A threonine on one of the target's helices is where a tyrosine, a phenylalanine and an isoleucine of the starting binder converge. The target is a type II toxin-antitoxin system death-on-curing family toxin from Weissella cibaria, possibly just one domain of it, and the binder is a nanobody.

Target: MSQVKYLTAAEVLHLNETAIATLGGGNAGVQSPRAFDVVITQPQQIVFGQEMYPTIWLKAAYMMQQIVKTPVFVDGSKRTAMLVVQTFLTANGYDPRQIFLKMYRRLRLK

Starting nanobody: QVQLQESGGGLVQAGGSLRLSCAASGHTSSIYLMGWFRQAPGKEREFVGAIFRIISSTSYADSVKDRFTISRDNAKNTVYLEMNNLKPEDTAVYYCAANTSLLGLFSSEDGYNYWGQGTQVTVSS

Computed backbone of the complex, before any changes:
């Protein structure tokens, strides 16, 4: 049985740094340490023996929503969210291209 | 702005092992992931495996799973392909590739925007 590969705090922060580097401006870093911790820990939460987010897609959707809707990072939230989701899905053997496009279009309305 | 140089190719007997290296230079901080591809004579170039620069994750083609291992040394901006239990069908030119665009799939050629020149691996029976 395959175990989900979750991203660590250091890995997610480095994806924010990467997003800022490609923007050509802005400041990398965590704005809300509490919100950041939630992004890292909530997708893997198990309560009473049940996963709170039982599919890879629900885990990815949660992380995207949290990063975009909450001031987790100083700058680069949308690009960071997309990198996090793409990296997470890819690392777990999923093809992110179709779902990546769907997630991007849903976030554009913001 | 990124240059990739493969090394370590050569002739090896079936069942043997070989280690390829890919040194990256230039704007290496922009690299999201590094991939290995190979092209046998008369065939399409195919995905071998990939490693992310910033997370502890690798992915492999089914044909090489459990025989090939990718690792990295970020201080040297180098990735390695350790090939074990080599078979004649592993004979190919092996290419290193880098993704700096933040878009694309790690297992597809179009997910990579920089490529090395390739190194020949020949497995004799």
């Amino acid at each position: 049985m395959s175990q989900v590969k979750y991203l660590t705090a250091a890995e997610v922060l480095h994806l924010n740094e990467t997003a800022i580097a490609t923007l050509g401006g802005g400041n990398a870093g965590v704005q809300s340490p509490r919100a950041f911790d939630v992004v890292i820990t909530q997708p893997q939460q198990i309560v009473f023996g049940q996963e709170m987010y039982p599919t890879i897609w629900l885990k990815a959707a949660y992380m995207m929503q949290q990063i975009v809707k909450t001031p987790v990072f100083v700058d680069g939230s949308k690009r960071t969210a997309m990198l996090v989701v793409q990296t997470f899905l890819t690392a777990n053997g999923y093809d992110p291209r179709q779902i990546f496009l769907k997630m991007y279009r849903r976030l554009r309305l913001k | 702005q990124v240059q990739l140089q493969e090394s370590g190719g050569g002739l090896v007997q079936a069942g043997g092992s070989l280690r390829l290296s890919c040194a990256a230079s230039g704007h290496t901080s922009s690299i999201y992931l590094m991939g290995w591809f190979r092209q046998a004579p008369g065939k399409e170039r195919e995905f071998v495996g990939a490693i992310f620069r910033i997370i502890s994750s690798t992915s492999y083609a089914d044909s090489v799973k459990d025989r090939f291992t990718i690792s990295r040394d970020n201080a040297k901006n180098t990735v390695y392909l350790e090939m074990n239990n080599l078979k004649p069908e592993d004979t190919a030119v092996y290419y290193c590739a880098a993704n700096t665009s933040l878009l694309g799939l790690f297992s597809s050629e179009d997910g990579y925007n920089y490529w090395g020149q390739g190194t020949q691996v020949t497995v004799s029976s």

That threonine is Thr87. Numbering runs sequentially along each chain and follows no antibody scheme. All structures and effects here come from computation, with no experiment behind them. Each mutant is built on the working design, the best so far, and replaces it only if predicted to bind better. Mutated residues always belong to the binder.

## Mutant 1: position 53

The mutation p.Arg53Tyr replaces a CDR2 arginine that grazes the target's Thr18. It is predicted to render the binder less potent at binding. No reliable pose emerges, and so faint an original contact does little to explain the loss.

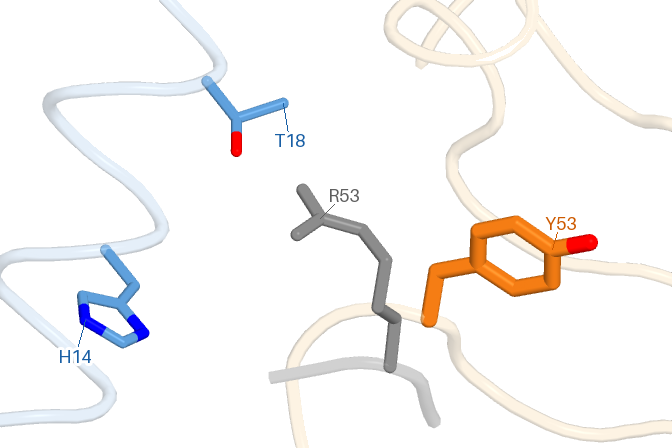
p.Arg53Tyr beside target His14 and Thr18, with the old side chain gray, the new one orange and target residues blue. These views use one predicted model apiece and draw its polar contacts as dashes; the text follows the consensus of the predictions, so the two can differ.

## Mutant 2: positions 32 and 56

Here p.Tyr32Ile comes with p.Ser56Gln. In CDR1, Tyr32 rests on the target's Leu15 and Leu83 and hydrogen-bonds to Thr87, while the backbone of CDR2's Ser56 bonds to target Glu11. Predicted affinity falls, and the pose is uncertain. Isoleucine lacks tyrosine's reach and hydroxyl, which may matter, but either mutation could be responsible.

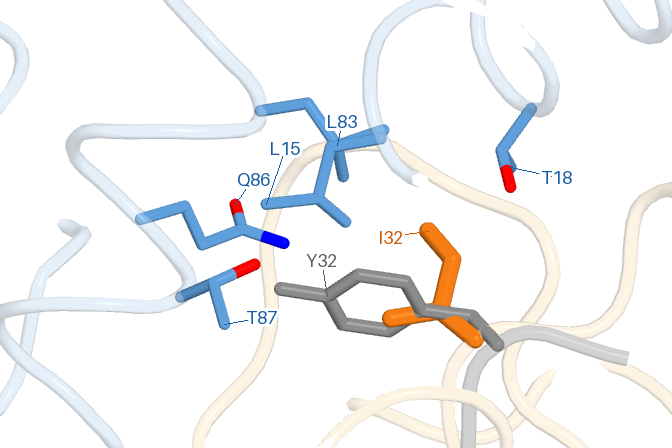
p.Tyr32Ile among target Leu15, Thr18, Leu83, Gln86 and Thr87.

## Mutant 3: position 104

CDR3's Gly104, which just brushes the target's Gln86, is changed by p.Gly104Glu. Placed in the working design, this shifts modelled binding unfavorably and leaves no dependable pose. The loop may need glycine's small size or its backbone freedom here.

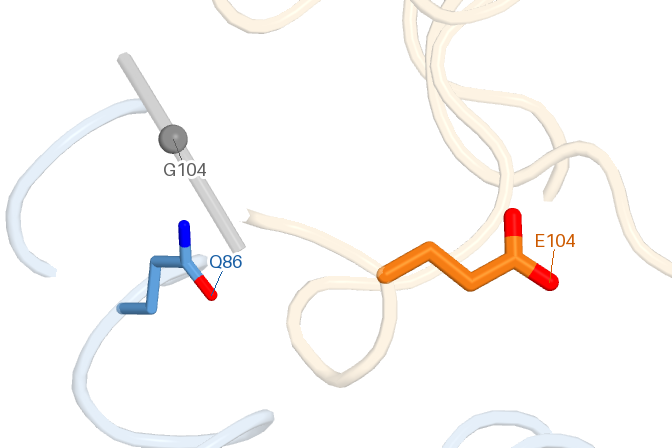
p.Gly104Glu laid onto the earlier design's pose, near target Gln86.

## Mutant 4: position 105

With p.Leu105Tyr, an aromatic ring replaces a CDR3 leucine lying against the target's Asp95 and Arg97. What this does to predicted binding is weaken it. The complex cannot be placed with confidence; perhaps the ring is too bulky for this spot beside the target's loop.

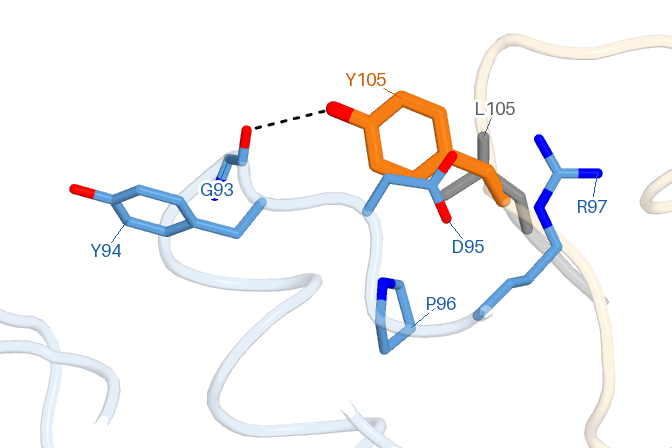
p.Leu105Tyr beside target Gly93, Tyr94, Asp95, Pro96 and Arg97.

## Mutant 5: position 101

The mutation p.Ser101Thr adds a methyl group to a CDR3 serine that has no steady contact with the target. It is expected to strengthen the complex, and it joins the working design. Thr101 hydrogen-bonds through its backbone to the target's Gln86. Since serine has the same backbone, the branched side chain probably helps indirectly, by settling the loop's shape.

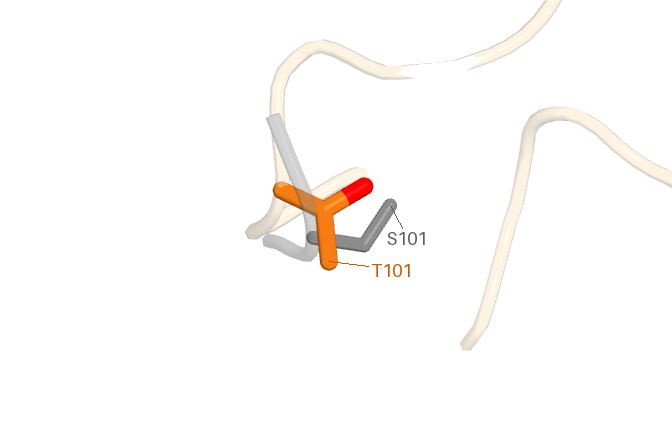
p.Ser101Thr, with the old binder laid onto the new pose.

## Mutant 6: position 55

CDR2's Ile55 nestles against the target's Leu7, Glu11 and Thr87, and p.Ile55Thr makes it smaller and more polar. This renders the binder far less potent in the prediction, with no trustworthy pose. Threonine keeps the branching, so the likely loss is hydrophobic bulk bridging these target residues.

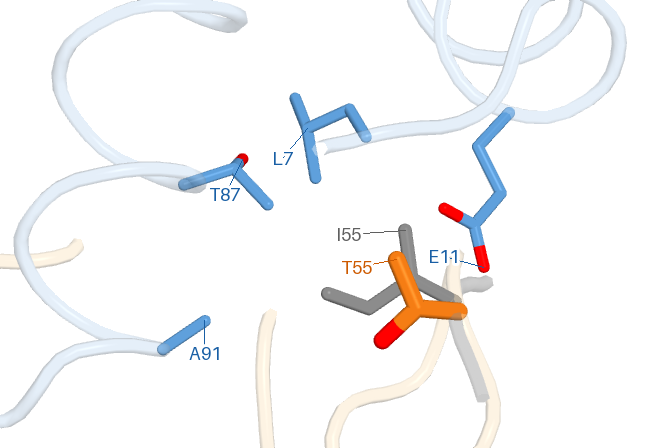
p.Ile55Thr laid onto the earlier design's pose, among target Leu7, Glu11, Thr87 and Ala91.

## Mutant 7: position 102

Through p.Leu102Ile, the binder is modified at a CDR3 residue that now leans on the target's Gln86 and makes a backbone hydrogen bond to it. Computed affinity falls sharply, and no convincing pose is found. Isoleucine is the same size but branches closer to the backbone, which may disturb the loop's fit against the helix.

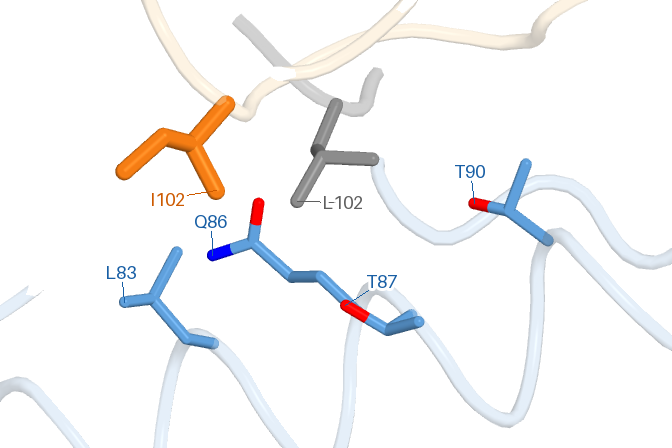
p.Leu102Ile facing target Leu83, Gln86, Thr87 and Thr90.

## Mutant 8: positions 33 and 105

This mutant pairs p.Leu33Ile with p.Leu105Val. CDR1's Leu33 only skims the target's Thr90, while Leu105 now sits on target Tyr94 and Asp95. Together the mutations shift predicted binding strongly in the binder's favor, and both are carried forward.

Ile33 still skims Thr90, and Val105 makes only light contact with Gly93, Tyr94 and Asp95. The gains appear elsewhere: binder Ile54 reaches target Thr18, and binder Leu103 settles on target Pro96. The loops may be seating better, though neither mutation can be credited alone.

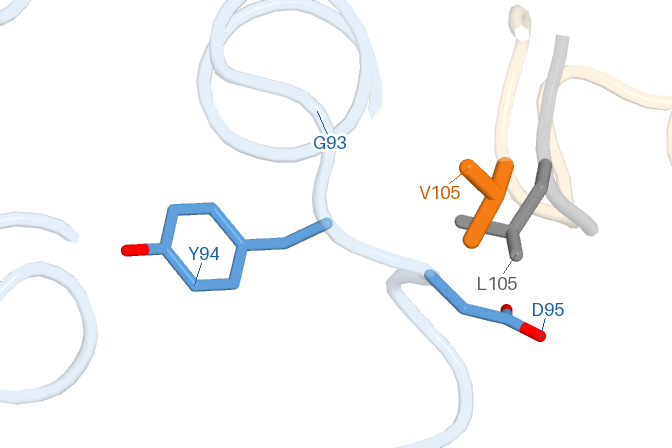
p.Leu105Val beside target Gly93, Tyr94 and Asp95.

## Mutant 9: position 54

The mutation p.Ile54Leu reshapes a CDR2 side chain resting on the target's His14, Leu15 and Thr18. Its computed effect is to strengthen binding, so it enters the working design. Leu54 touches the same residues, so the list of contacts does not explain the gain. Leucine's more distant branch may simply fit this helical surface better.

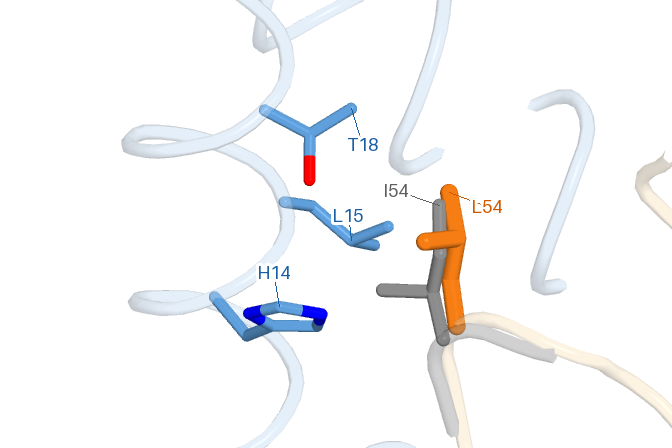
p.Ile54Leu against target His14, Leu15 and Thr18.

## Mutant 10: position 59

With p.Ser59Glu, a negative charge arrives at a CDR2 position lacking any lasting target contact. This is expected to leave the complex about as stable as before, and Ser59 stays. Glu59 does form a salt bridge with the target's Lys5. Such a pair at the edge of an interface may gain little over interacting with water.

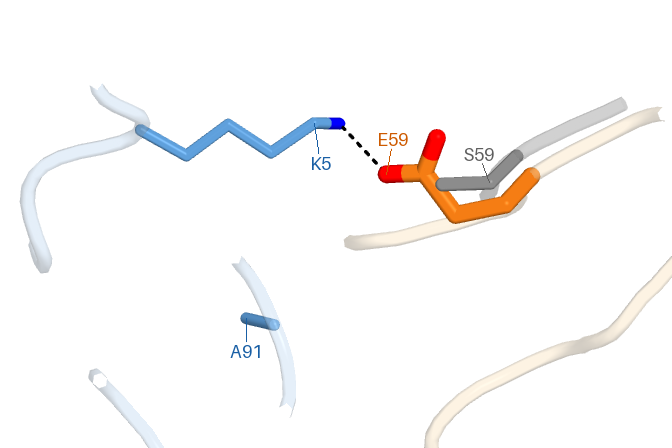
p.Ser59Glu near target Lys5 and Ala91.

## Mutant 11: position 106

The mutation p.Phe106Tyr adds a hydroxyl to a CDR3 ring that now lies over the target's Gly93. It renders the binder neither more nor less potent in the model, and is not kept. Tyr106 covers the same glycine, suggesting that the ring makes the contact and the hydroxyl adds little.

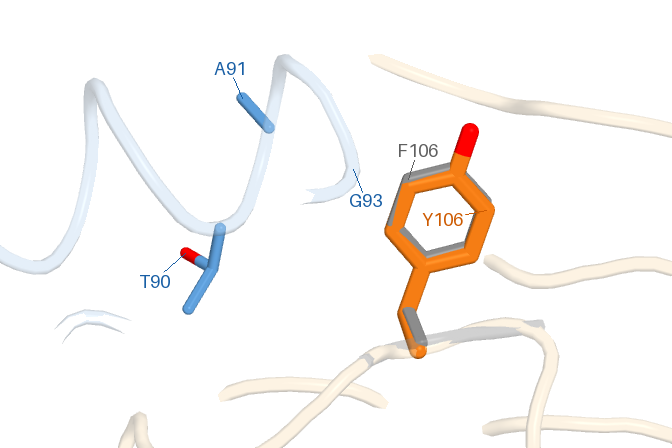
p.Phe106Tyr near target Thr90, Ala91 and Gly93.

## Mutant 12: position 102

The binder is modified through p.Leu102Ile again, now that Leu102 spans the target's Gln86, Thr87 and Thr90 while keeping its backbone bond to Gln86. Predicted affinity falls.

Ile102 covers the same residues, but its backbone bonds to Thr90 instead. Binder Thr101 also loses its bond to Gln86, although binder Leu103 gains contact there. Both tests of this mutation fit the idea that branching near the backbone pulls CDR3 out of its preferred alignment.

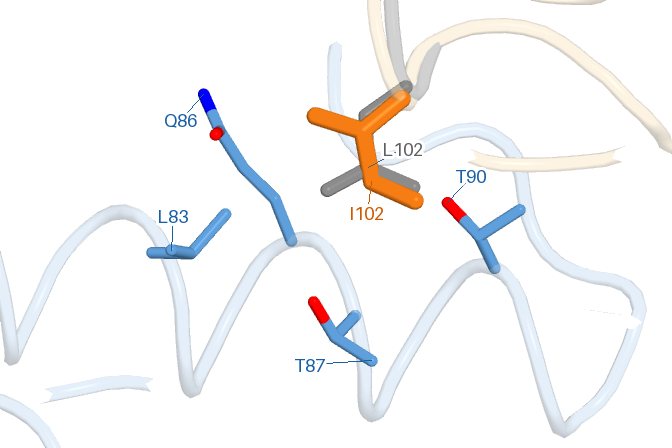
p.Leu102Ile in the updated working design, by target Leu83, Gln86, Thr87 and Thr90.

## Mutant 13: position 103

CDR3's Leu103 lies against the target's Pro96 and Arg97, and p.Leu103Met makes it longer and more flexible. Placed in the working design, this leaves modelled binding roughly where it was, so leucine remains. Met103 keeps both partners and also reaches Gln86. The spot seems to accept another hydrophobic shape without rewarding the extra reach.

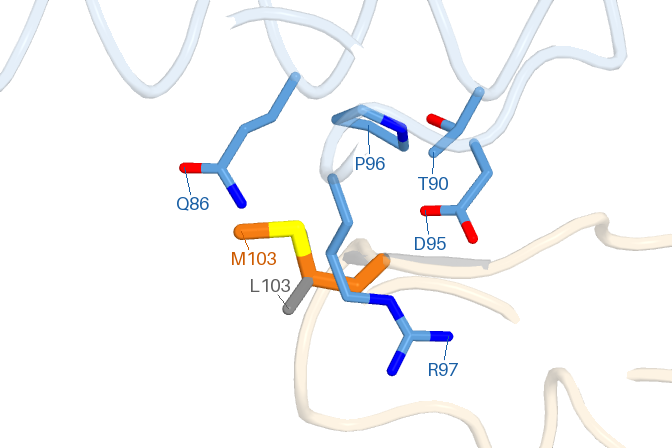
p.Leu103Met among target Gln86, Thr90, Asp95, Pro96 and Arg97.

## Mutant 14: positions 33 and 52

Here p.Ile33His accompanies p.Phe52Val. Ile33 is in glancing contact with the target's Thr90, and CDR2's Phe52 presses on Thr90 and Ala91. The pair is predicted to weaken binding greatly, and gives no credible pose. Valine may leave a gap where the ring was, or histidine may be too polar beside it; the effects cannot be separated.

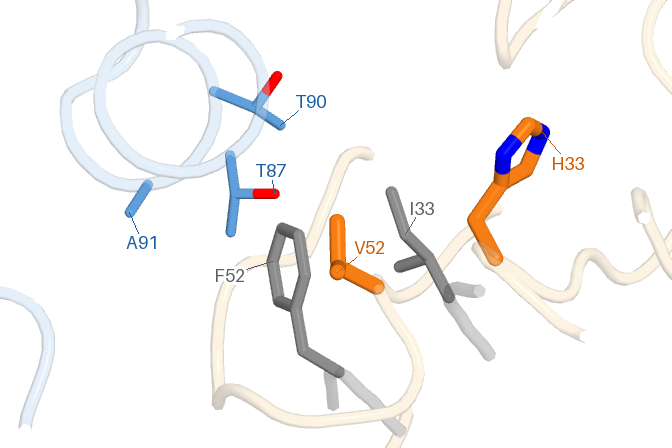
p.Phe52Val and p.Ile33His near target Thr87, Thr90 and Ala91.

## Mutant 15: position 104

The mutation p.Gly104Met adds a side chain where the binder's backbone now hydrogen-bonds to the target's Asp95. It is expected to weaken the complex. Met104 loses that bond and only brushes Thr90 and the stretch from Tyr94 to Arg97. Binder Leu103 trades Pro96 for Gln86, while Val105 moves onto Asp95. With glutamate also unfavorable here, the loop probably depends on glycine's compactness or flexibility.

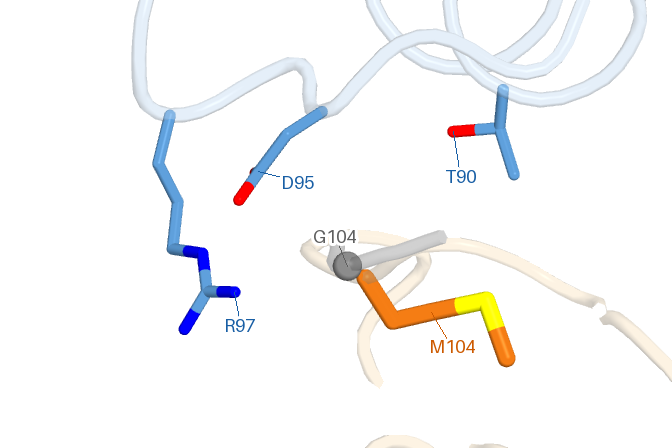
p.Gly104Met near target Thr90, Asp95 and Arg97.

## Mutant 16: positions 57 and 103

This mutant combines p.Ser57Tyr and p.Leu103Tyr. CDR2's Ser57 sits at the fringe of the target's Lys5 and Ala91, and Leu103 rests on Pro96 and Arg97. The mutations leave the binder's predicted potency about the same, and neither is adopted.

Tyr57 now lies against Lys5 and Ala91, Tyr103 adds target Gln86 and Phe100 to its partners, and binder Phe106 reaches Ala91. The extra contact brings no net benefit, though opposing effects could be cancelling.

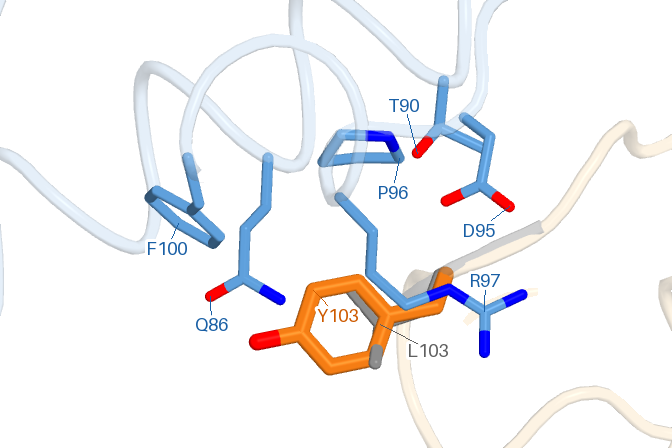
p.Leu103Tyr among target Gln86, Thr90, Asp95, Pro96, Arg97 and Phe100.

## Mutant 17: position 52

Through p.Phe52Glu, the ring on the target's Thr90 and Ala91 gives way to a carboxylate. Computed affinity falls steeply, and no pose is well supported. This small, uncharged patch probably needs a broad nonpolar cover and offers nothing to offset a buried charge. That reading also fits the earlier mutant containing valine here.

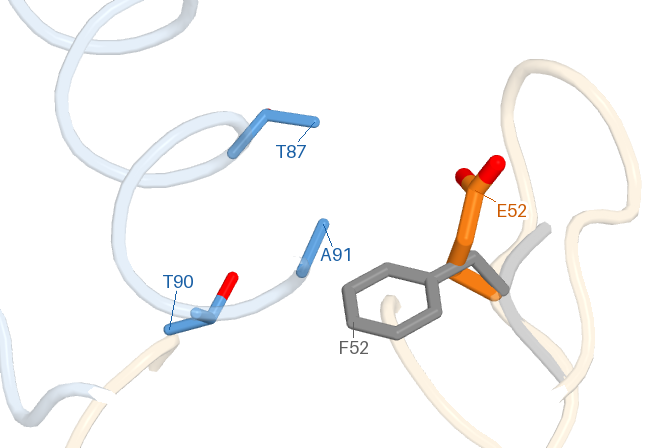
p.Phe52Glu laid onto the earlier design's pose, near target Thr87, Thr90 and Ala91.

## What the target wants

The best design overall is mutant 9, carrying p.Leu33Ile, p.Ile54Leu, p.Ser101Thr and p.Leu105Val. It is predicted to bind far better than the starting nanobody, with a confidently modelled interface.

Final nanobody: QVQLQESGGGLVQAGGSLRLSCAASGHTSSIYIMGWFRQAPGKEREFVGAIFRLISSTSYADSVKDRFTISRDNAKNTVYLEMNNLKPEDTAVYYCAANTTLLGVFSSEDGYNYWGQGTQVTVSS

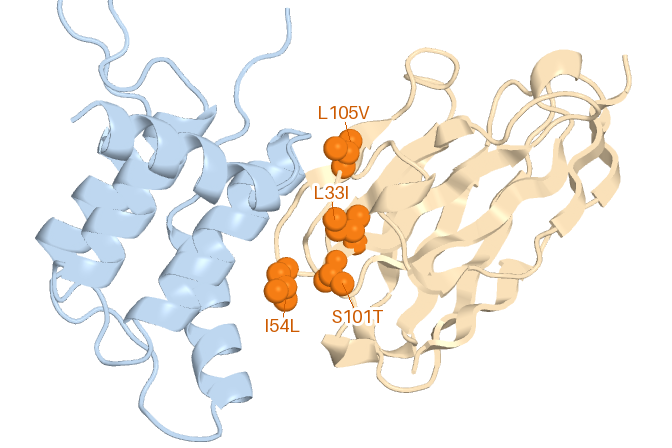
The final complex, with the target pale blue, the binder pale orange and side chains that differ from the start as orange spheres.

The predictions favor well-fitted hydrophobic side chains over the target's helices. In CDR2, that means Phe52 on Thr90 and Ala91, Leu54 on His14, Leu15 and Thr18, and Ile55 on Leu7, Glu11 and Thr87. Binder Ser56 adds a backbone bond to Glu11, and CDR1's Tyr32 rests on Leu83.

In CDR3, they favor residues that appear to position the backbone: Thr101 and Leu102 bonding to the target's Gln86, and Gly104 bonding to Asp95. Valine at 105 is favored together with isoleucine at 33. There is more latitude at 103, where leucine or methionine covers Pro96 and Arg97, and at 106, where phenylalanine or tyrosine covers Gly93.

The predictions argue against a charge at 52, a smaller polar residue at 55, isoleucine at 102, replacing the glycine at 104, and tyrosine at 53 or 105. A salt bridge to Lys5 or extra aromatic contact at the rim brings no clear gain, so fit appears to matter more than the amount of contact.